User: The target is alkylhydroperoxidase from Corynebacterium: MSIETSKTFQAAMMAADVASRGLSTRERLIVQITASRINGCTYCIDMHTEEAEDEGIDIAPVDAREELIVRFTEMGTRLADGADDAPIDEALSVLGEEDTANLIAAVAVINAWNRVGRLAGGCSSC

The starting minibinder is: SEKEEEIKEMFEEMFEIAEEIAEEFAEEYAKEYGEEEGEEYLENFKKTLRKEMPKYWKFFLYLYNN

Predicted complex (target, then binder):
Amino acid sequence: MSIETSKTFQAAMMAADVASRGLSTRERLIVQITASRINGCTYCIDMHTEEAEDEGIDIAPVDAREELIVRFTEMGTRLADGADDAPIDEALSVLGEEDTANLIAAVAVINAWNRVGRLAGGCSSC
Amino acid sequence: SEKEEEIKEMFEEMFEIAEEIAEEFAEEYAKEYGEEEGEEYLENFKKTLRKEMPKYWKFFLYLYNN
């Protein structure tokens, strides 16, 4: 794999990360940490947990909206386990179309980062 | 070190590419919503990229060193 191919892919990942920003910082961190824990990207967990600490954010869900975000992220990360039961109708009702789209994008992007970190980083148990 | 400088140069090139992608996004946004809106989109996009840069850098170092 050439470094140039890696550079363009990483650049595209950064751009997608920013393009997928529409949730609050708190909500994004909930998504990022939840997905990273499920995918076992220890580096990702540590990095986003540190960010939450630096921002003074406790990501434990505090209301029905945030509990939905956690559940959506879990189901969206474990697609084979429950994709048919993903709570799209509930998300549209509770979050609205725009924030549901933002949630989907955030879930997709963090899952891609988790895979890069796990596969390219070389240590699944670190 | 020389290895760390090489890694930094690769990251800087990658980050510049990400900013070029942002310019393309802003151009498309401007076609739909207007030039002023596209300029604001680009400004906000680049501001976010630059704010997140230390995290992208640390992640890149993690990948490169493994």

Reply: All structures and binding outcomes here are computational estimates, and none has been measured.

User: What happens with leucine in place of Phe25 and tyrosine in place of Leu49?

Reply: This variant is a poorer predicted binder. Leu25, on binder helix 1, loses a faint touch on target Ala15 and Ala19. Tyr49, on helix 2, keeps target Met14 and Val18 and adds Ala15, but binder Tyr56 leaves target Trp113, perhaps displaced by the added bulk.

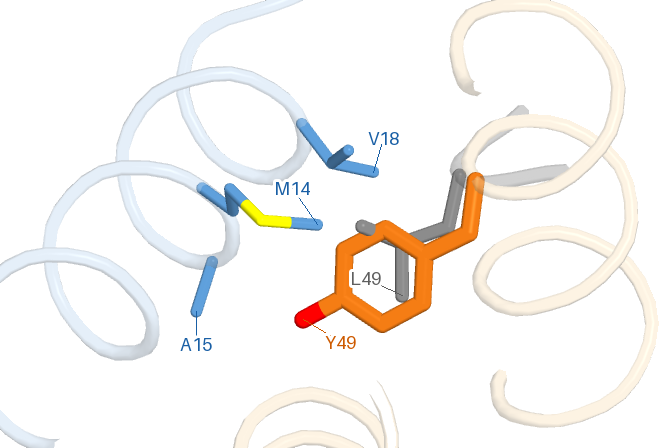
Tyrosine in place of Leu49 beside target Met14, Ala15 and Val18, with the old side chain gray, the new orange and the target blue. These views use one predicted model apiece and draw its polar contacts as dashes; the text counts only contacts that most of the models share.

User: How about histidine in place of Phe59 and lysine in place of Leu63?

Reply: That makes a much poorer predicted binder. Both helix 2 swaps give up target Val116. His59 also loses target Gly117 despite new backbone hydrogen bonds, and Lys63 trades target Ala120 for Ser2. This patch probably prefers nonpolar side chains.

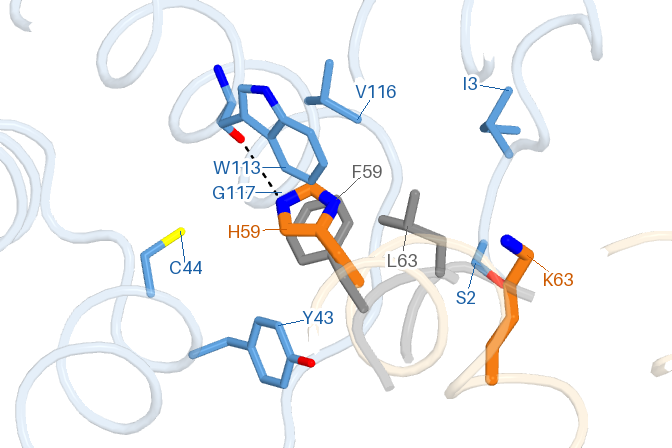
Histidine in place of Phe59 and lysine in place of Leu63, near target Tyr43, Trp113 and Val116.

User: And glutamine in place of Glu52, with isoleucine in place of Tyr56?

Reply: The result is a far poorer predicted binder, with no reliable placement on the target. In the parent, Glu52 forms a salt bridge with target Arg21, while Tyr56 lies against target Met14 and Trp113 and hydrogen-bonds to Asp17. Either loss could matter.

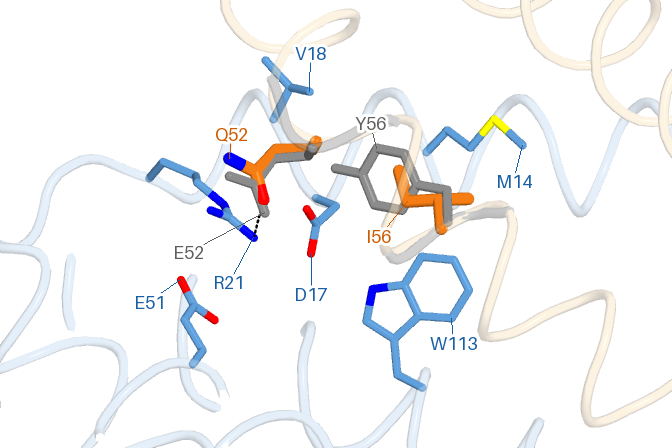
Glutamine in place of Glu52 and isoleucine in place of Tyr56, near target Asp17, Arg21 and Trp113.

User: What about phenylalanine in place of Leu49 and glutamine in place of Tyr56?

Reply: It is a much poorer predicted binder. Phe49 keeps leucine's partners, but Gln56 retains only target Trp113, and binder Ala18 and Ile21 lose target Ala11. Glutamine may be unable to fill the ring's space.

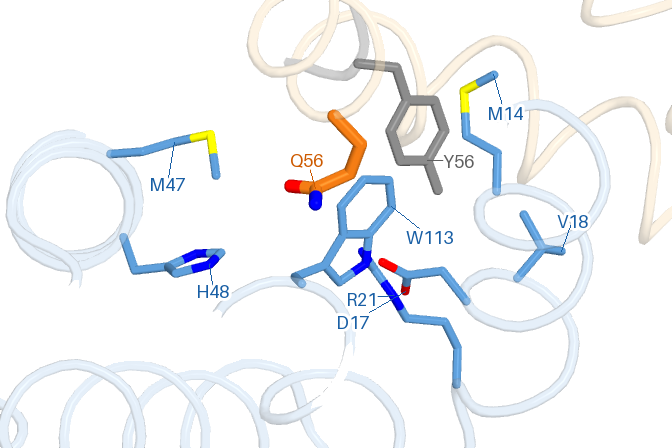
Glutamine in place of Tyr56, near target Met14, Asp17 and Trp113.

User: Suppose we put methionine in place of Thr48 and histidine in place of Tyr56?

Reply: Again, a far poorer predicted binder. Met48 rests on target Val18, as threonine does. His56 keeps tyrosine's packing partners but lacks the hydrogen bond to target Asp17, suggesting that a ring alone is insufficient.

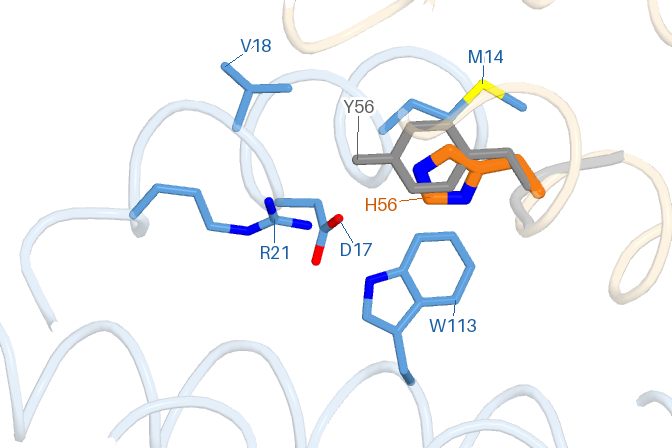
Histidine in place of Tyr56, near target Met14, Asp17 and Trp113.

User: What does methionine in place of Ile17 do, alongside histidine in place of Tyr62?

Reply: The pair gives a better predicted binder and becomes the parent. Met17, on helix 1, shifts from target Ala11 to Lys7 and Thr8, which its longer, flexible chain may reach more easily. His62 keeps target Tyr43 but loses Gly121 and a hydrogen bond to Gly117's backbone. Neither swap can be credited alone.

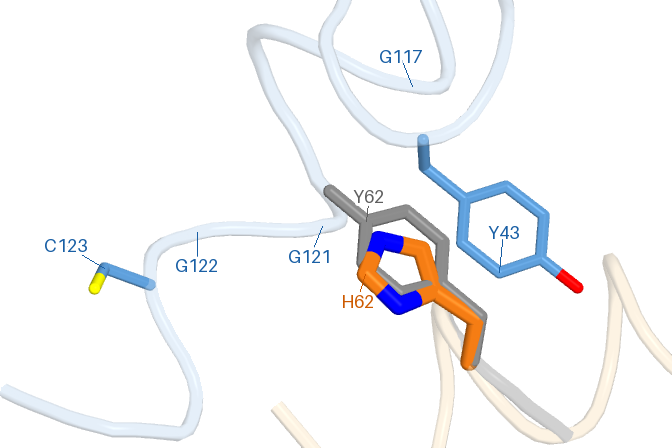
Histidine in place of Tyr62, near target Tyr43, Gly117 and Gly121.

User: How about leucine in place of Ile21 and methionine in place of Phe25?

Reply: Predicted binding is about unchanged, so the parent stays. Leu21 keeps target Ala15 and exchanges Ala11 for Ala12, while Met25 only grazes Ala15. These alanines seem to tolerate different nonpolar shapes.

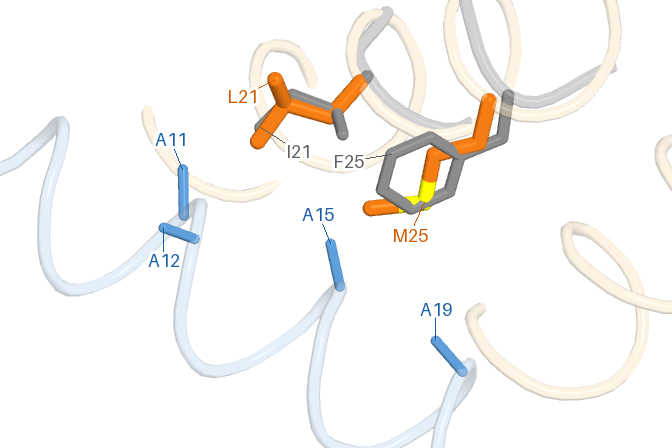
Leucine in place of Ile21 and methionine in place of Phe25, near target Ala11, Ala12 and Ala15.

User: And glutamate in place of Phe25, with lysine in place of Tyr56?

Reply: This is a much poorer predicted binder, and its docking is uncertain. Charges replace rings that face largely nonpolar target surface, around Ala15 and Met14 respectively. That may be costly, though no dependable contacts show it.

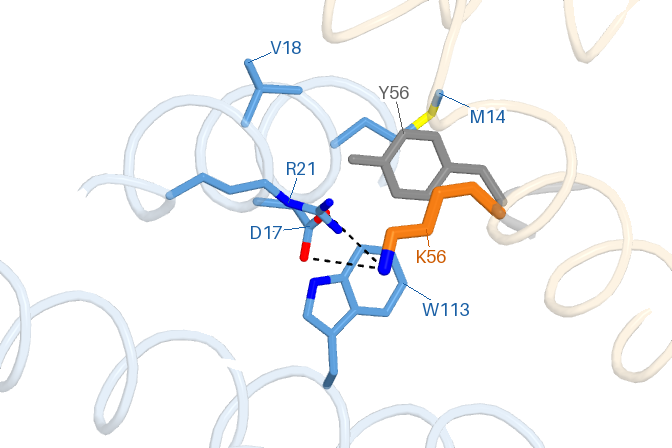
Lysine in place of Tyr56, near target Met14, Asp17 and Arg21.

User: What about aspartate in place of Glu13 and leucine in place of Lys55?

Reply: A poorer predicted binder results. Asp13 preserves the salt bridge to target Lys7. Leu55 meets target Met47 and removes a positive charge near Arg21 and Arg28, but forfeits the salt bridge to Glu51, which may count for more.

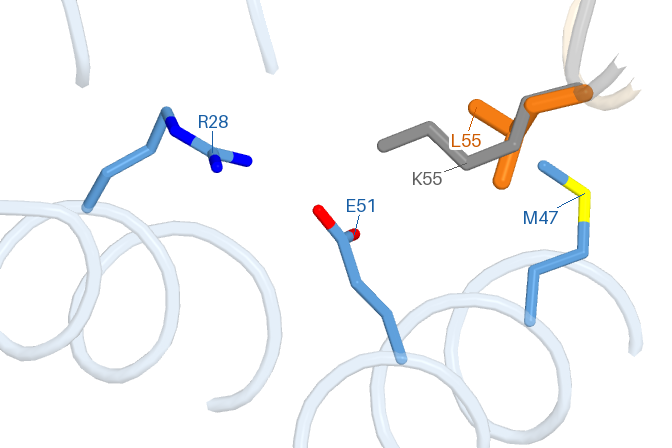
Leucine in place of Lys55, near target Arg28, Met47 and Glu51.

User: How does leucine in place of both Tyr41 and Phe45 fare?

Reply: The variant is a far poorer predicted binder. Neither residue at binder position 41 holds a lasting target contact. On helix 2, Phe45 spans target Ala15, Val18 and Ala19, whereas Leu45 misses Ala15, plausibly because it is smaller.

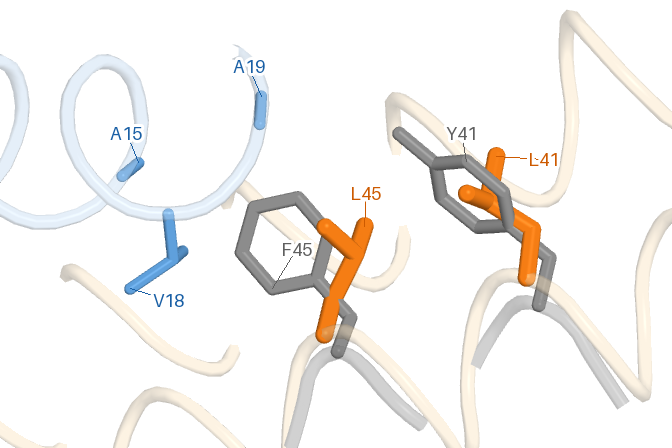
Leucine in place of Tyr41 and Phe45, with target Ala15, Val18 and Ala19.

User: And tyrosine in place of Phe25, with methionine in place of Phe60?

Reply: That is a poorer predicted binder. Tyr25 skims target Ala15 and Ala19 like phenylalanine, and Met60 brushes target Gln10 where Phe60 has no stable partner. These contacts don't explain the decline.

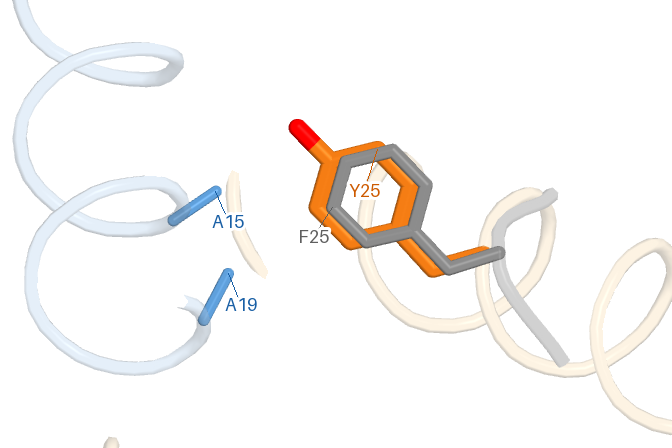
Tyrosine in place of Phe25, near target Ala15 and Ala19.

User: What happens with leucine in place of Glu12 and alanine in place of the binder's Met14?

Reply: This variant is a better predicted binder and takes over as the parent. Position 12 stays off the target. Ala14 keeps target Lys7 and Gln10 and adds Ala11, while binder Phe11 and Phe15 gain target Met14 and Phe60 gains Gln10. Binder Ala18 loses target Met14, and Leu63 loses Val116. The smaller side chain may let helix 1 settle closer, though Leu12 could also contribute.

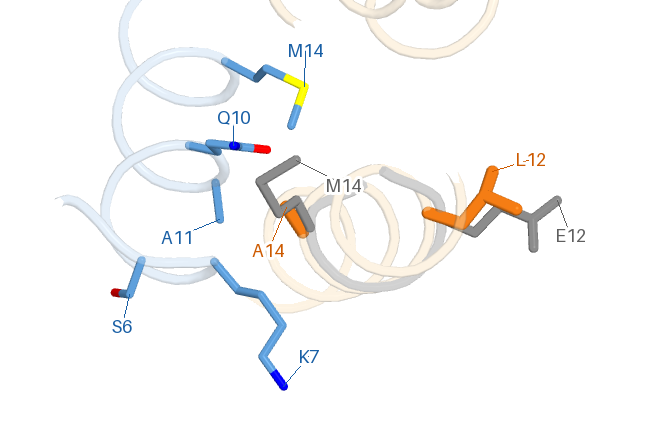
Leucine in place of Glu12 and alanine in place of binder Met14, near target Lys7, Gln10 and Ala11.

User: What about lysine in place of Tyr56 and aspartate in place of His62?

Reply: Together they make a much poorer predicted binder. Asp62 adds a hydrogen bond to target Tyr43. Lys56 keeps tyrosine's packing partners and forms a salt bridge with target Asp17, but sits near positive Arg21. Charge pairing apparently cannot replace a ring with a hydroxyl.

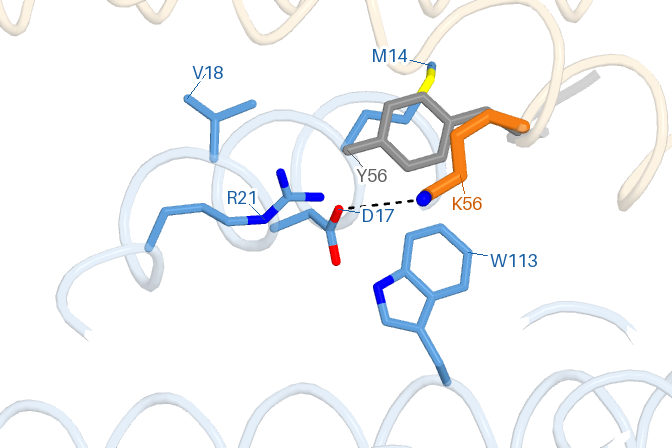
Lysine in place of Tyr56, near target Asp17, Arg21 and Trp113.

User: And leucine in place of Phe45, with methionine in place of Phe60?

Reply: It is a poorer predicted binder. Met60 keeps target Gln10 and Trp113, but Leu45 holds only Val18. Binder Phe25 picks up target Ala15 and Ala19, seemingly without making up for the lost ring.

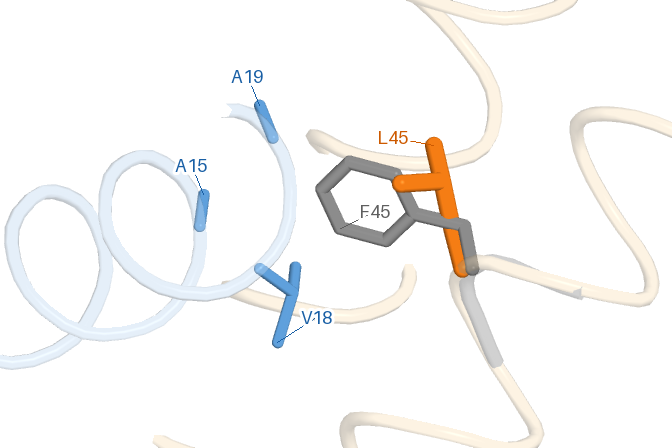
Leucine in place of Phe45, near target Ala15, Val18 and Ala19.

User: How about tryptophan in place of Phe25 and methionine in place of Phe59?

Reply: This pair yields a far poorer predicted binder. Trp25 gains target Ala15, but Met59 loses Val116, and binder Phe11 and Phe15 leave target Met14. Methionine may lack the breadth needed at 59, or tryptophan may push helix 1 away.

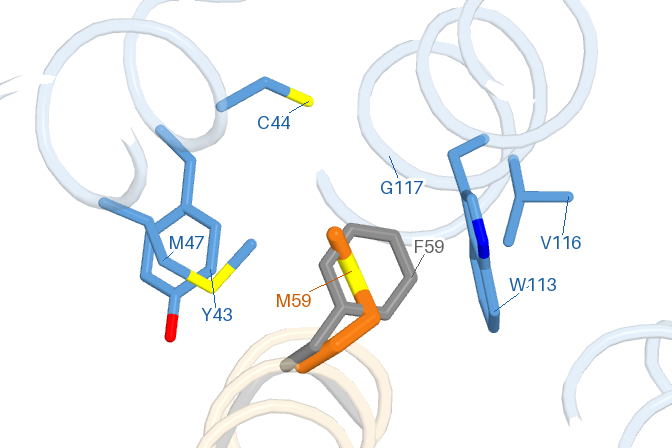
Methionine in place of Phe59, near target Tyr43, Trp113 and Val116.

User: What about arginine in place of Lys58 and isoleucine in place of Leu63?

Reply: It is an equivalent predicted binder, so the parent remains. Arg58 keeps the backbone hydrogen bond to target Tyr43 and adds a salt bridge to Glu50. Ile63 keeps target Ala120 and trades Ile3 for Gly117. Both swaps conserve the chemistry, which may explain the tolerance.

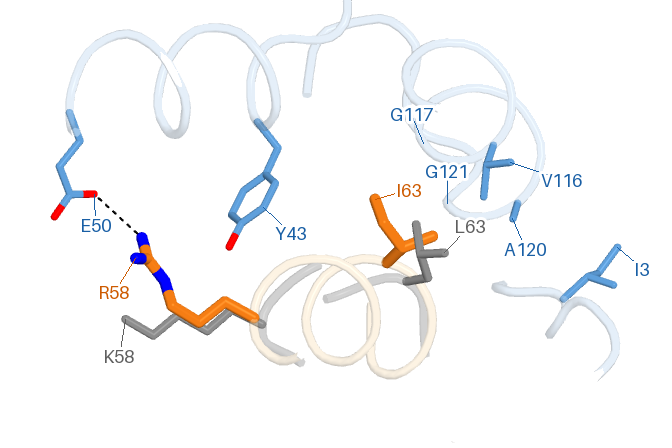
Arginine in place of Lys58 and isoleucine in place of Leu63, near target Tyr43, Glu50 and Ala120.

User: Which design comes out best?

Reply: The parent carrying Leu12, Ala14, Met17 and His62 is a far better predicted binder than the start, with a confidently modelled interface. Its sequence is: SEKEEEIKEMFLEAFEMAEEIAEEFAEEYAKEYGEEEGEEYLENFKKTLRKEMPKYWKFFLHLYNN

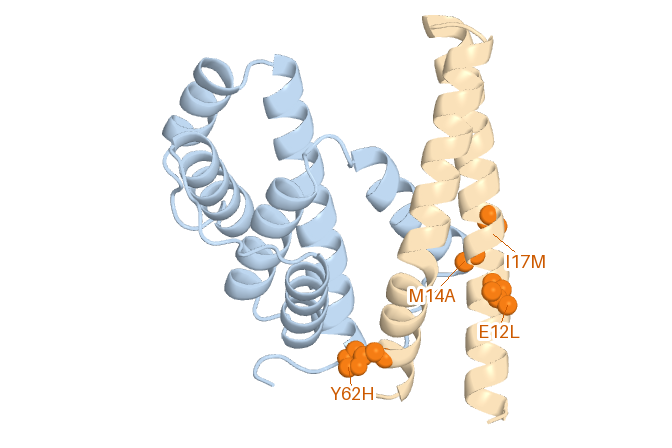
The final complex, with the target pale blue, the binder pale orange and the changed side chains as orange spheres.

User: What does this target want from a binder?

Reply: The predictions favor three aromatic anchors on binder helix 2: Phe45 over target Ala15, Val18 and Ala19; Tyr56 against target Met14 and Trp113, hydrogen-bonded to Asp17; and Phe59 among target Tyr43, Trp113 and Val116. They also favor leucine at 49, leucine or isoleucine at 63, and keeping binder Glu52 and Lys55 paired with target Arg21 and Glu51.

On helix 1, they favor small alanine at 14 and flexible methionine at 17, which arrive with Leu12 and His62 respectively.

They argue against replacing the anchors, enlarging position 49 or putting lysine at 63. Because every swap comes paired, these preferences remain inferences.